A helix-borne leucine, flanked by glutamines and a proline, marked the site studied here on NADH dehydrogenase subunit E from Roseobacteraceae. An acidic stretch of another helix lay nearby. The binder was an antibody Fv, and each chain is numbered sequentially as shown. Every structure and binding outcome here came from computation, not experiment.

Target sequence, possibly a single domain of the protein: MKRMMAAASAGLVLTLGACIAPPEGVNPEDVQEYKLAAASIGCEMATEADFQPVELQAGLTREQSTGITSYLLSKGEAERLPGGGVKLTTGACS

Starting Fv: VH: QITLKESGPTLVKPTQTLTLTCTFSGFLRLSRRMQLSWIRQPPGKALEWLASIDYKDDKSYNPSLKSRLTVTKDTSKNQVVLTMTNMDPVDTATYYCARTVRNVVNYWGQGTLVTVSS VL: DIQMTQSPSSLSTSVGDRVTITCRASQDIDDDLAWYQQKPGKAPKLLIYDASKFYSGVASRFSGSGSGTDFTFTISSLQPEDVATYFCQQTEEYPLTFGQGTKLEIK

Backbone model:
Amino acid sequence: MKRMMAAASAGLVLTLGACIAPPEGVNPEDVQEYKLAAASIGCEMATEADFQPVELQAGLTREQSTGITSYLLSKGEAERLPGGGVKLTTGACS
Amino acid sequence: QITLKESGPTLVKPTQTLTLTCTFSGFLRLSRRMQLSWIRQPPGKALEWLASIDYKDDKSYNPSLKSRLTVTKDTSKNQVVLTMTNMDPVDTATYYCARTVRNVVNYWGQGTLVTVSS
Amino acid sequence: DIQMTQSPSSLSTSVGDRVTITCRASQDIDDDLAWYQQKPGKAPKLLIYDASKFYSGVASRFSGSGSGTDFTFTISSLQPEDVATYFCQQTEEYPLTFGQGTKLEIK
């Protein structure tokens, strides 16, 4: 799969950042609250509508939710669903 | 799973002070993104918000009741306490402990009916 | 303070009918509105927030719309288990305020 994420430079160059960290404005407690919220709906967020209650319960914006999902995927703590959503695989979801 | 449970007296005489405790679990603590709120409902009537408290001890009170209300918390016990002075029969209501996020109540306790009568 | 006015105050209709409840705010609240369902003797349950976003476990026959001062809650096809009181709440500012509620019954 071709990545469209680009690091800012004098050209459109996709630079792979090596940092596996939660997004800015998100602390470790926020990640834990996100996992608890996902577990409360059955660990699968297949559609945008599934993310809404998780985001409200954890008090997160869509950008923060998206960043946490990417972070968990990179750590192997979540997996992609065939239809484009995610399933958490750690904690109460394992 | 999130659990909120109200405890305290169910019968109070006029002029007495009501003290209710909410014990919560299922979330790590009052985080910077949520508040614990007290909301009441007189029998057959509309819900009325009373007070909210967040993780930094910032408090908000219904202005019409502010002189009678105090909300405090004990984070080590996962408890929030509401005190309401000078109770009157019109204060008879079901009192709810509630979890609020961005002013939305996403989870309610089961509520406790407090009757104020002689 | 922001006053919330619901209409109708009560409604009696048949299983399968479309139900429409309105909520009007005394000032512009953008989309900062939530809808709750309360069955007799029970605590309220959040259905919809930000005027139109579904909370967890909400049946697809429920929907919300509106912005500014006028908001609508709809049940597309009433079911027996939908008998309850429904009410709105503005989430824009303190003091938080609720509509008076709409008691929904089946004929």

Binder residues carry the prefix VH or VL, and unprefixed residues belong to the target. In the starting model, that leucine, L56, was surrounded by VH V101 and VH V104 from CDR-H3, together with VL Y49 and VL Y55. CDR-L2 lay against Q52 and P53, while arginines in CDR-H1 paired with E29 and D30. Each design applied swaps to the best sequence so far, called the template.

## Design 1: Heavy-chain arginines

The swaps were VH R32Y, VH R33Y and VH R102Q. The first two arginines had formed salt bridges with D30 and hydrogen bonds to the G25 backbone, while the third only grazed L56. The design scored far below the template and could not be placed confidently on the target. Tyrosine cannot form a salt bridge, so stripping this much positive charge near an acidic patch may have been costly.

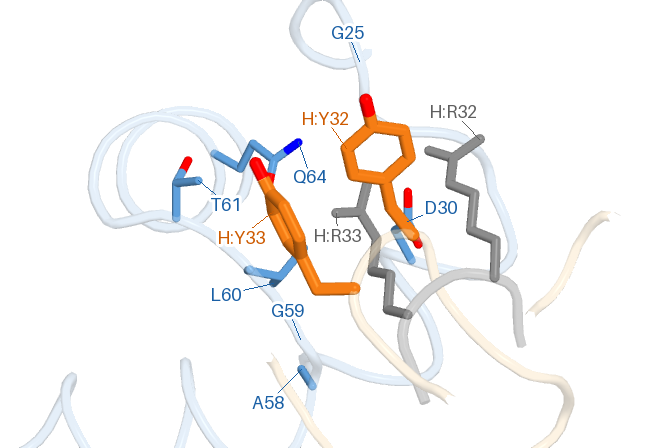
VH R33Y and VH R32Y near G25, D30, G59 and Q64, with old side chains gray, new ones orange and target residues blue. Dashes in these pictures mark polar contacts in a single prediction; a bond that most other predictions lack is treated as absent in the text.

## Design 2: A leucine and two aromatics

VH L28D replaced a leucine resting on Q32. In CDR-L2, VL F54W enlarged a residue that brushed Q52 and P53, and VL Y55T removed a ring lying against P53 and L56. The modelled interface deteriorated, leaving no reliable pose. Putting an aspartate near the acidic helix was one possible cause.

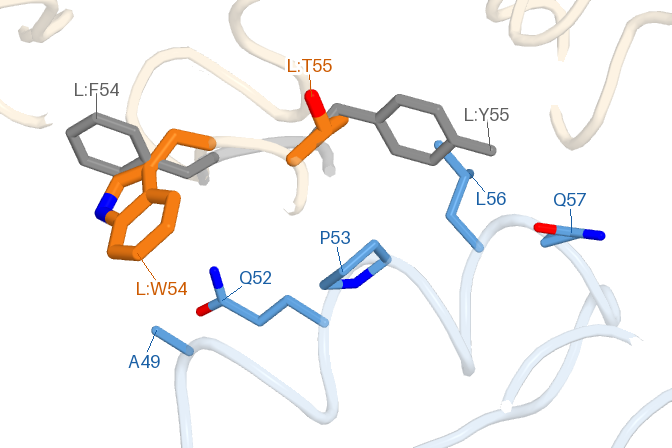
VL Y55T and VL F54W, overlaid on the template's pose beside Q52, P53 and L56.

## Design 3: Alanine at VH 33

VH R33A truncated an arginine that had reached G25, D30, G59, L60 and Q64. It came with VH R99Q, at a residue hydrogen-bonded to the Q57 backbone, and the peripheral VL F54Q. Together they were predicted to diminish binding sharply. No dependable complex emerged, plausibly because a methyl group could not span the arginine's network.

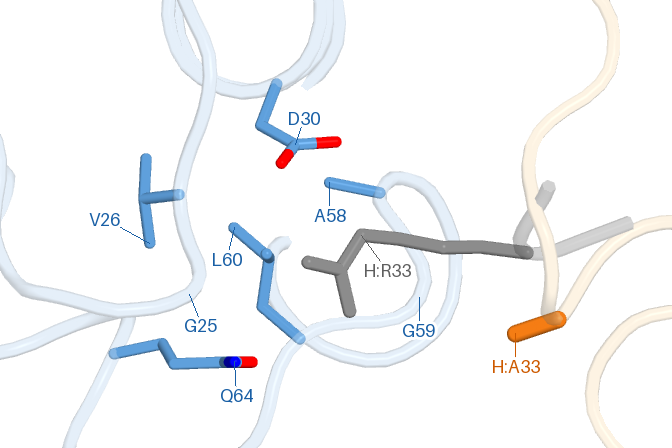
VH R33A, superimposed on the template's pose near G25, D30 and G59.

## Design 4: Glutamine at VH 33

VH R33Q neutralized the same partner of D30, VH R99L removed the side chain bonded to Q57, and VL S56M lengthened a serine sitting on P53. The modelled interaction got much weaker, and the binding geometry was uncertain. Glutamine can donate hydrogen bonds, but may have lacked the necessary charge and reach.

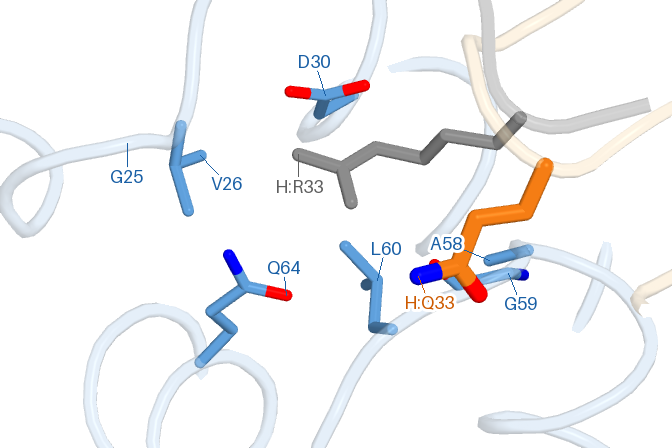
VH R33Q, laid onto the template's pose beside D30, G59 and Q64.

## Design 5: Lysine at VH 33

VH R33K kept the charge facing D30. Alongside it, VL Y49L replaced a framework tyrosine that touched L56 and hydrogen-bonded to the Q52 backbone, and VL F54S shrank a marginal contact. This design also fell far below the template, without a trustworthy pose. Lysine lacks arginine's flat array of hydrogen-bond donors, although losing the tyrosine could equally have explained the result.

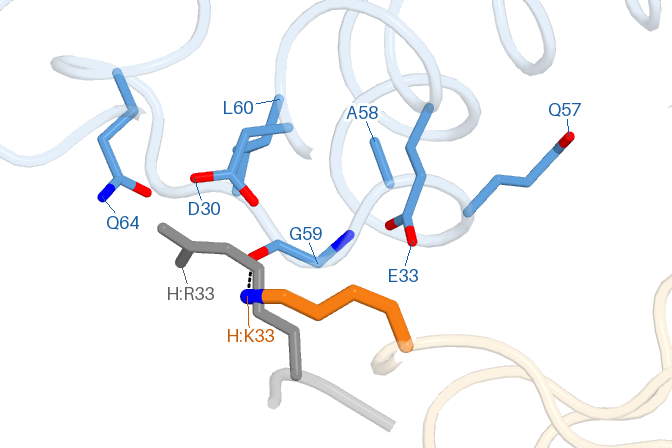
VH R33K with D30, E33, G59 and Q64.

## Design 6: Proline in CDR-H1

VH L28P replaced the leucine on Q32, and VH S31N changed a serine with no lasting target contact. The pair was expected to hurt binding. Proline restricts the backbone and may have reshaped the loop, but no settled pose was available to show this.

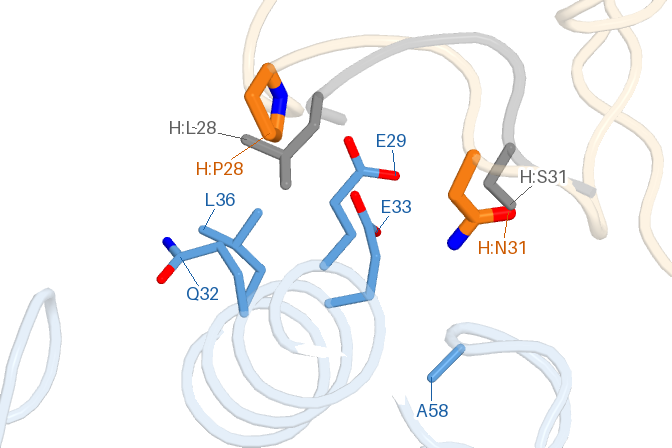
VH L28P and VH S31N beside E29, Q32, E33 and L36.

## Design 7: Proline with peripheral swaps

VH L28P again removed the leucine on Q32, now with VH N106T and VL F54L. The asparagine had skimmed L56 and Q57, and the phenylalanine Q52 and P53. The modelled interface deteriorated severely, and the Fv found no convincing placement. Such light original contacts did not explain so large a loss.

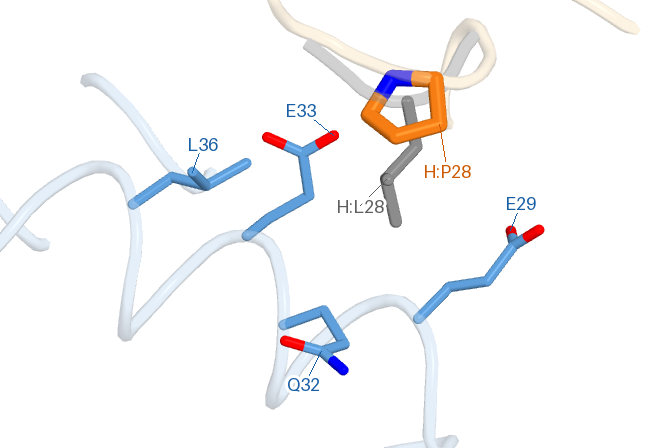
VH L28P, overlaid on the template's pose near Q32, E33 and L36.

## Design 8: VH 31 and VH 107

VH S31N was paired with VH Y107H, at the end of CDR-H3. Neither original residue touched the target consistently. The design scored about level with the template, which was retained. The new side chains made no steady contact either, which probably accounted for the lack of change.

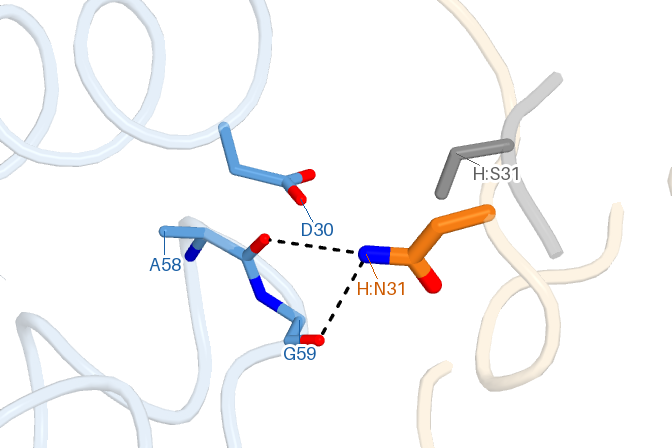
VH S31N near D30, A58 and G59, with the template laid onto the new pose.

## Design 9: CDR-H1 and CDR-H3 together

VH L28P and VH Y107H were combined with VH V101T. The leucine had rested on Q32 and the valine on L56, while the tyrosine had no stable partner. The modelled interface improved, and this design became the template.

VH T101 hydrogen-bonded to the L56 backbone, VH H107 settled against Q57, and VH P28 lightly touched E33 and L36. Nearby, VH S31 met E33, and VH R32 gained contact with N27 and a bond from its own backbone to E29. Threonine keeps valine's branched shape while adding a hydroxyl, making the new bond to L56 an attractive explanation. It was the only swap not tried before, but the three may have acted jointly.

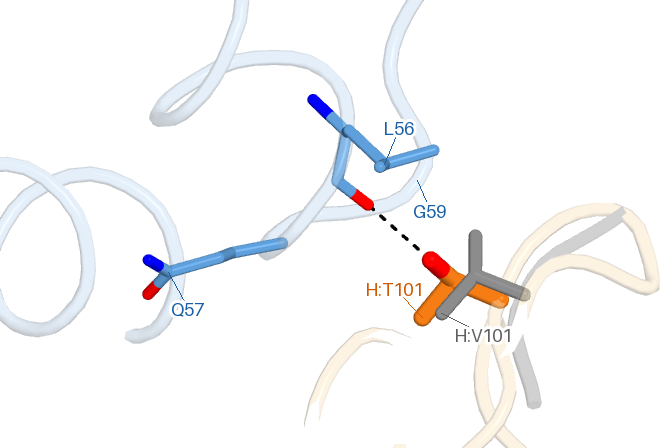
VH V101T with L56, Q57 and G59.

## Design 10: Tyrosine at VH 32

VH R32Y altered a residue now contacting G25, N27, E29 and D30. VL Y55I replaced a tyrosine that covered P53 and L56 and, in this template, hydrogen-bonded to Q57. Predicted binding diminished greatly, and no reliable arrangement was found. Either the combined loss of polar contacts or a poor fit of the replacements could have been responsible.

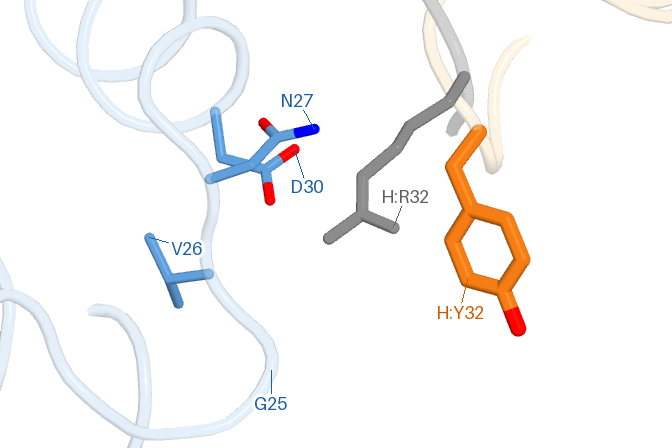
VH R32Y, superimposed on the template's pose beside G25, N27 and D30.

## Design 11: A lysine and two leucines

VH R32K conserved the charge near D30, while VH R99L and VL Y55L each removed a hydrogen-bond partner of Q57. The design scored far below the template, with its pose unresolved. Placing two purely hydrophobic side chains near that glutamine may have left its polar groups unsatisfied.

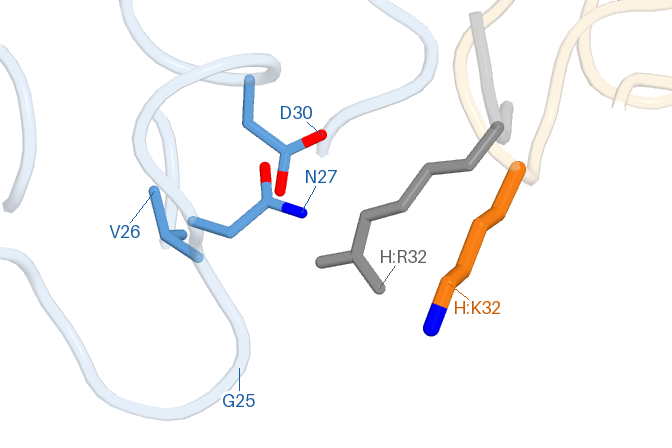
VH R32K, laid onto the template's pose near G25, N27 and D30.

## Design 12: Around P53 and L56

VH N106D added charge at the fringe of L56 and Q57. VL Y55N removed the ring spanning P53, L56 and Q57, and VL S56G removed the side chain on P53. The modelled interaction got weaker.

The Fv shifted, leaving VL N55 and VL G56 only grazing Q52, while VH D106 met L56. VH M34 and VH T101 reached Q57, VH S31 lost E33, and VH R32 left G25 and N27 and paired with E33. These new contacts apparently failed to compensate for the loosened hold of CDR-L2 on P53.

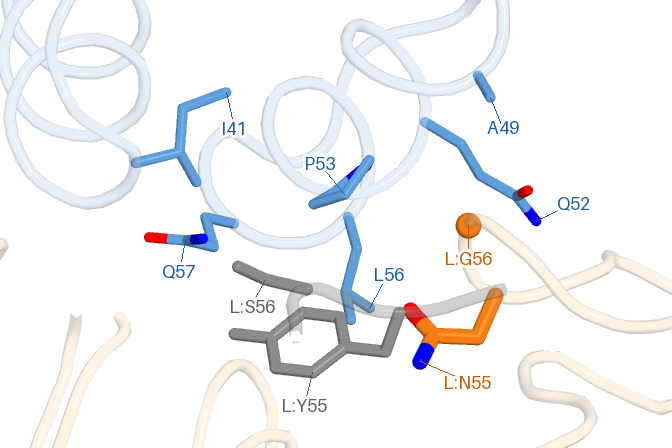
VL Y55N and VL S56G with Q52, P53, L56 and Q57.

## Design 13: Arginine at VL 49

VL Y49R replaced the framework tyrosine on Q52 and L56. VH P28A and VH L30T changed residues that only brushed the acidic helix. The combination was expected to hurt binding badly and yielded no credible pose. As in design 5, the tyrosine's loss was a reasonable suspect, since neither replacement offered a ring and a hydroxyl.

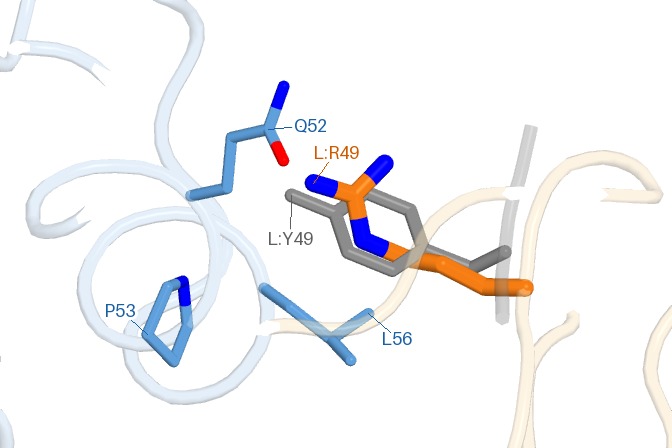
VL Y49R beside Q52, P53 and L56.

## Design 14: Glutamine and glycine

VH M34Q changed a methionine that scarcely reached E33, and VL Y55G deleted the side chain lying across P53, L56 and Q57. The pair was predicted to boost binding, and both swaps were carried forward.

VH Q34 hydrogen-bonded to E33 and the Q57 backbone, linking the two helices. VL G55 kept only a glancing contact with P53, while VH T101 now pressed against L56. VH R32 lost N27 and E29, and VH R99 lost its bond to Q57. The new amide may have outweighed these losses, or glycine may have allowed a better fit. The tyrosine was evidently dispensable in this setting.

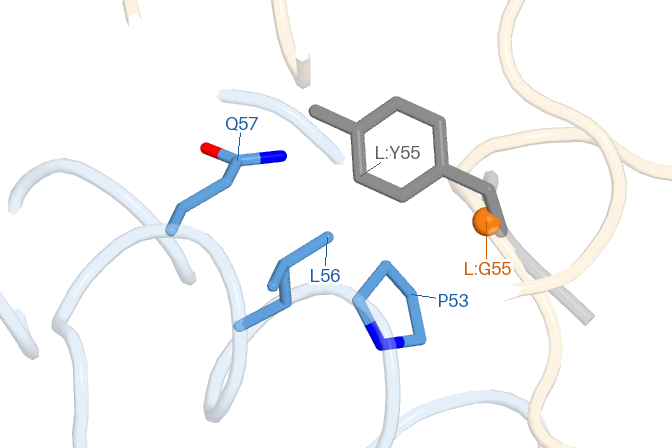
VL Y55G with P53, L56 and Q57.

## Design 15: Two basic residues and a serine

The swaps were VH R102H, at the edge of L56, VL K53F, against Q52, and VL S56N, against P53. The modelled interface deteriorated markedly. Yet VH H102 touched G59, VL F53 stayed on Q52, and VL N56 hydrogen-bonded to S40. The contacts offered little explanation, although removing two positive charges may have reduced attraction to this acidic site.

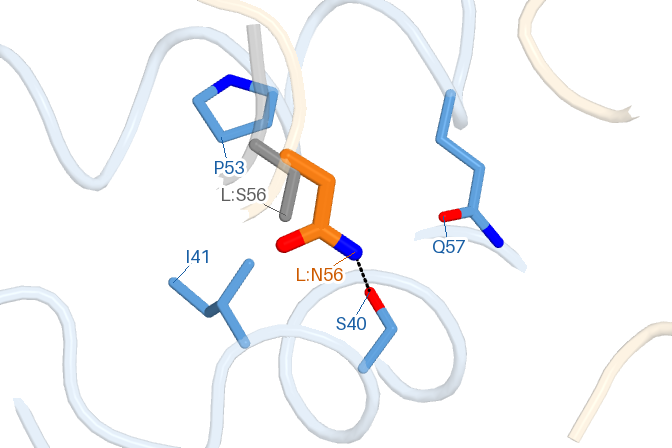
VL S56N near S40, I41, P53 and Q57.

## Design 16: Neighbours in CDR-L2

VL K53N shortened the lysine lying on Q52, and VL F54W enlarged a residue whose backbone now bonded to that glutamine. The design scored below the template. VL N53 added a hydrogen bond to Q52, and VL W54 kept the backbone bond while reaching A49, but VH S31 lost E33. Designs 15 and 16 both removed the lysine, suggesting that its charge or length was useful.

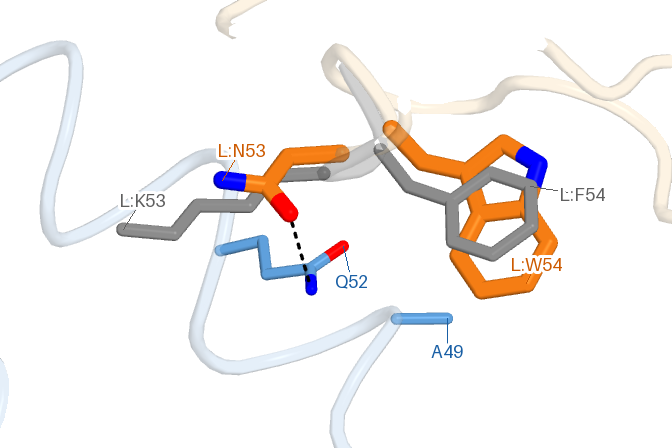
VL F54W and VL K53N beside A49 and Q52.

## Design 17: Two tryptophans and a serine

VH R33W replaced the arginine linking D30 to G25, G59 and L60. VH T101W and VH V104S altered two residues packed against L56, the threonine also bonding to its backbone. The modelled interaction became far weaker, with no well-defined complex. The bulky indoles may have crowded the site, while serine offered L56 little hydrophobic surface.

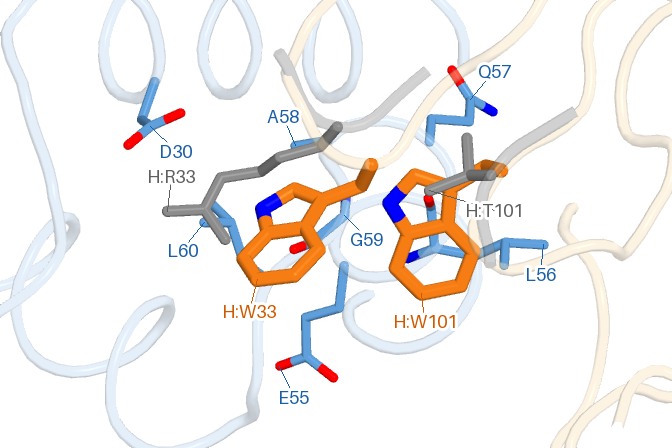
VH R33W and VH T101W, overlaid on the template's pose near D30, L56 and G59.

## Design 18: Two acids and an isoleucine

VH R32E reversed the charge of a residue bonded to D30 and G25. VH V104I enlarged a valine on L56, and VL S52D changed a serine with no persistent contact. The design scored above the template and replaced it.

Neither new acid engaged the target steadily, whereas VH I104 remained on L56. VH I2 gained contact with Q57, and VH P28 with Q32 and E33, while VH S31 lost E33 and VH R33 lost G25 and L60. Isoleucine's extra carbon may have covered L56 better, though it was never tested alone. The salt bridge from VH R32 was not required here, which cautioned against blaming earlier declines on its loss.

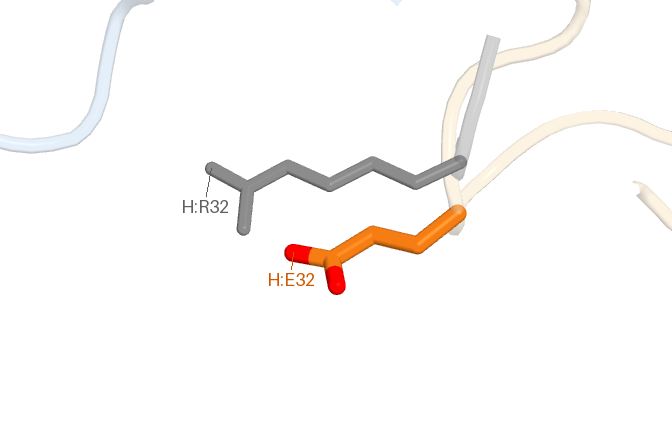
VH R32E, with the previous template laid onto the new pose and no target residue close enough to draw.

## What the predictions favored

Design 18 was the best overall, scoring far above the starting Fv with a confidently modelled interface. It carried VH L28P, VH R32E, VH M34Q, VH V101T, VH V104I, VH Y107H, VL S52D and VL Y55G.

Final Fv: VH: QITLKESGPTLVKPTQTLTLTCTFSGFPRLSERQQLSWIRQPPGKALEWLASIDYKDDKSYNPSLKSRLTVTKDTSKNQVVLTMTNMDPVDTATYYCARTTRNIVNHWGQGTLVTVSS VL: DIQMTQSPSSLSTSVGDRVTITCRASQDIDDDLAWYQQKPGKAPKLLIYDADKFGSGVASRFSGSGSGTDFTFTISSLQPEDVATYFCQQTEEYPLTFGQGTKLEIK

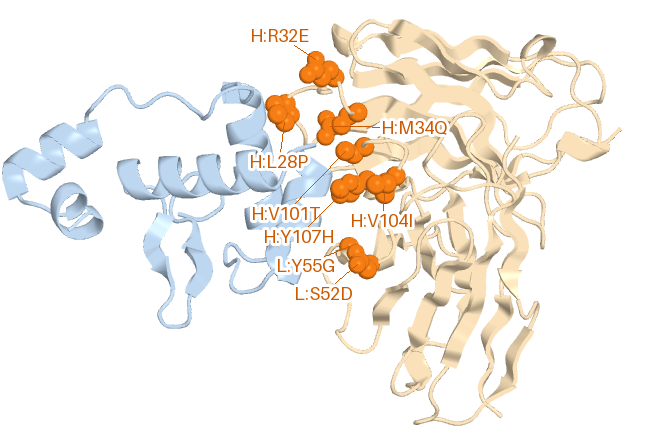
The final complex, with the target pale blue, the binder pale orange and side chains that differ from the start as orange spheres.

Because swaps always came in groups, preferences at single positions remained inferences. The predictions favored enclosing L56 with moderately sized side chains, namely VH T101, VH I104 and VH N106, beside the ring of VL Y49. They also favored hydrogen-bond donors directed at the target's backbone: VL Y49 to Q52, VH T101 to L56, VH Q34 to Q57 and VH R33 to G59. VH I2 and VH H107 flanked Q57, and VH P28 rested on Q32 and E33. Arginines served the acidic helix, with VH R29 finally pairing with D30 and VH R99 with E33. In CDR-L2, the preferred arrangement kept the basic VL K53 on Q52, the aromatic VL F54 on A49 and the small VL S56 on P53.

Every design that replaced VH R33, VH R99, VL Y49, VL K53, VL F54 or VL S56 scored below its template, whereas VH R32 and VL Y55 could be given up in suitable combinations. The predictions therefore favored compact packing around L56, surrounded by backbone hydrogen bonds, and argued against crowding that patch with tryptophan or removing the framework tyrosine and basic side chains that bordered it.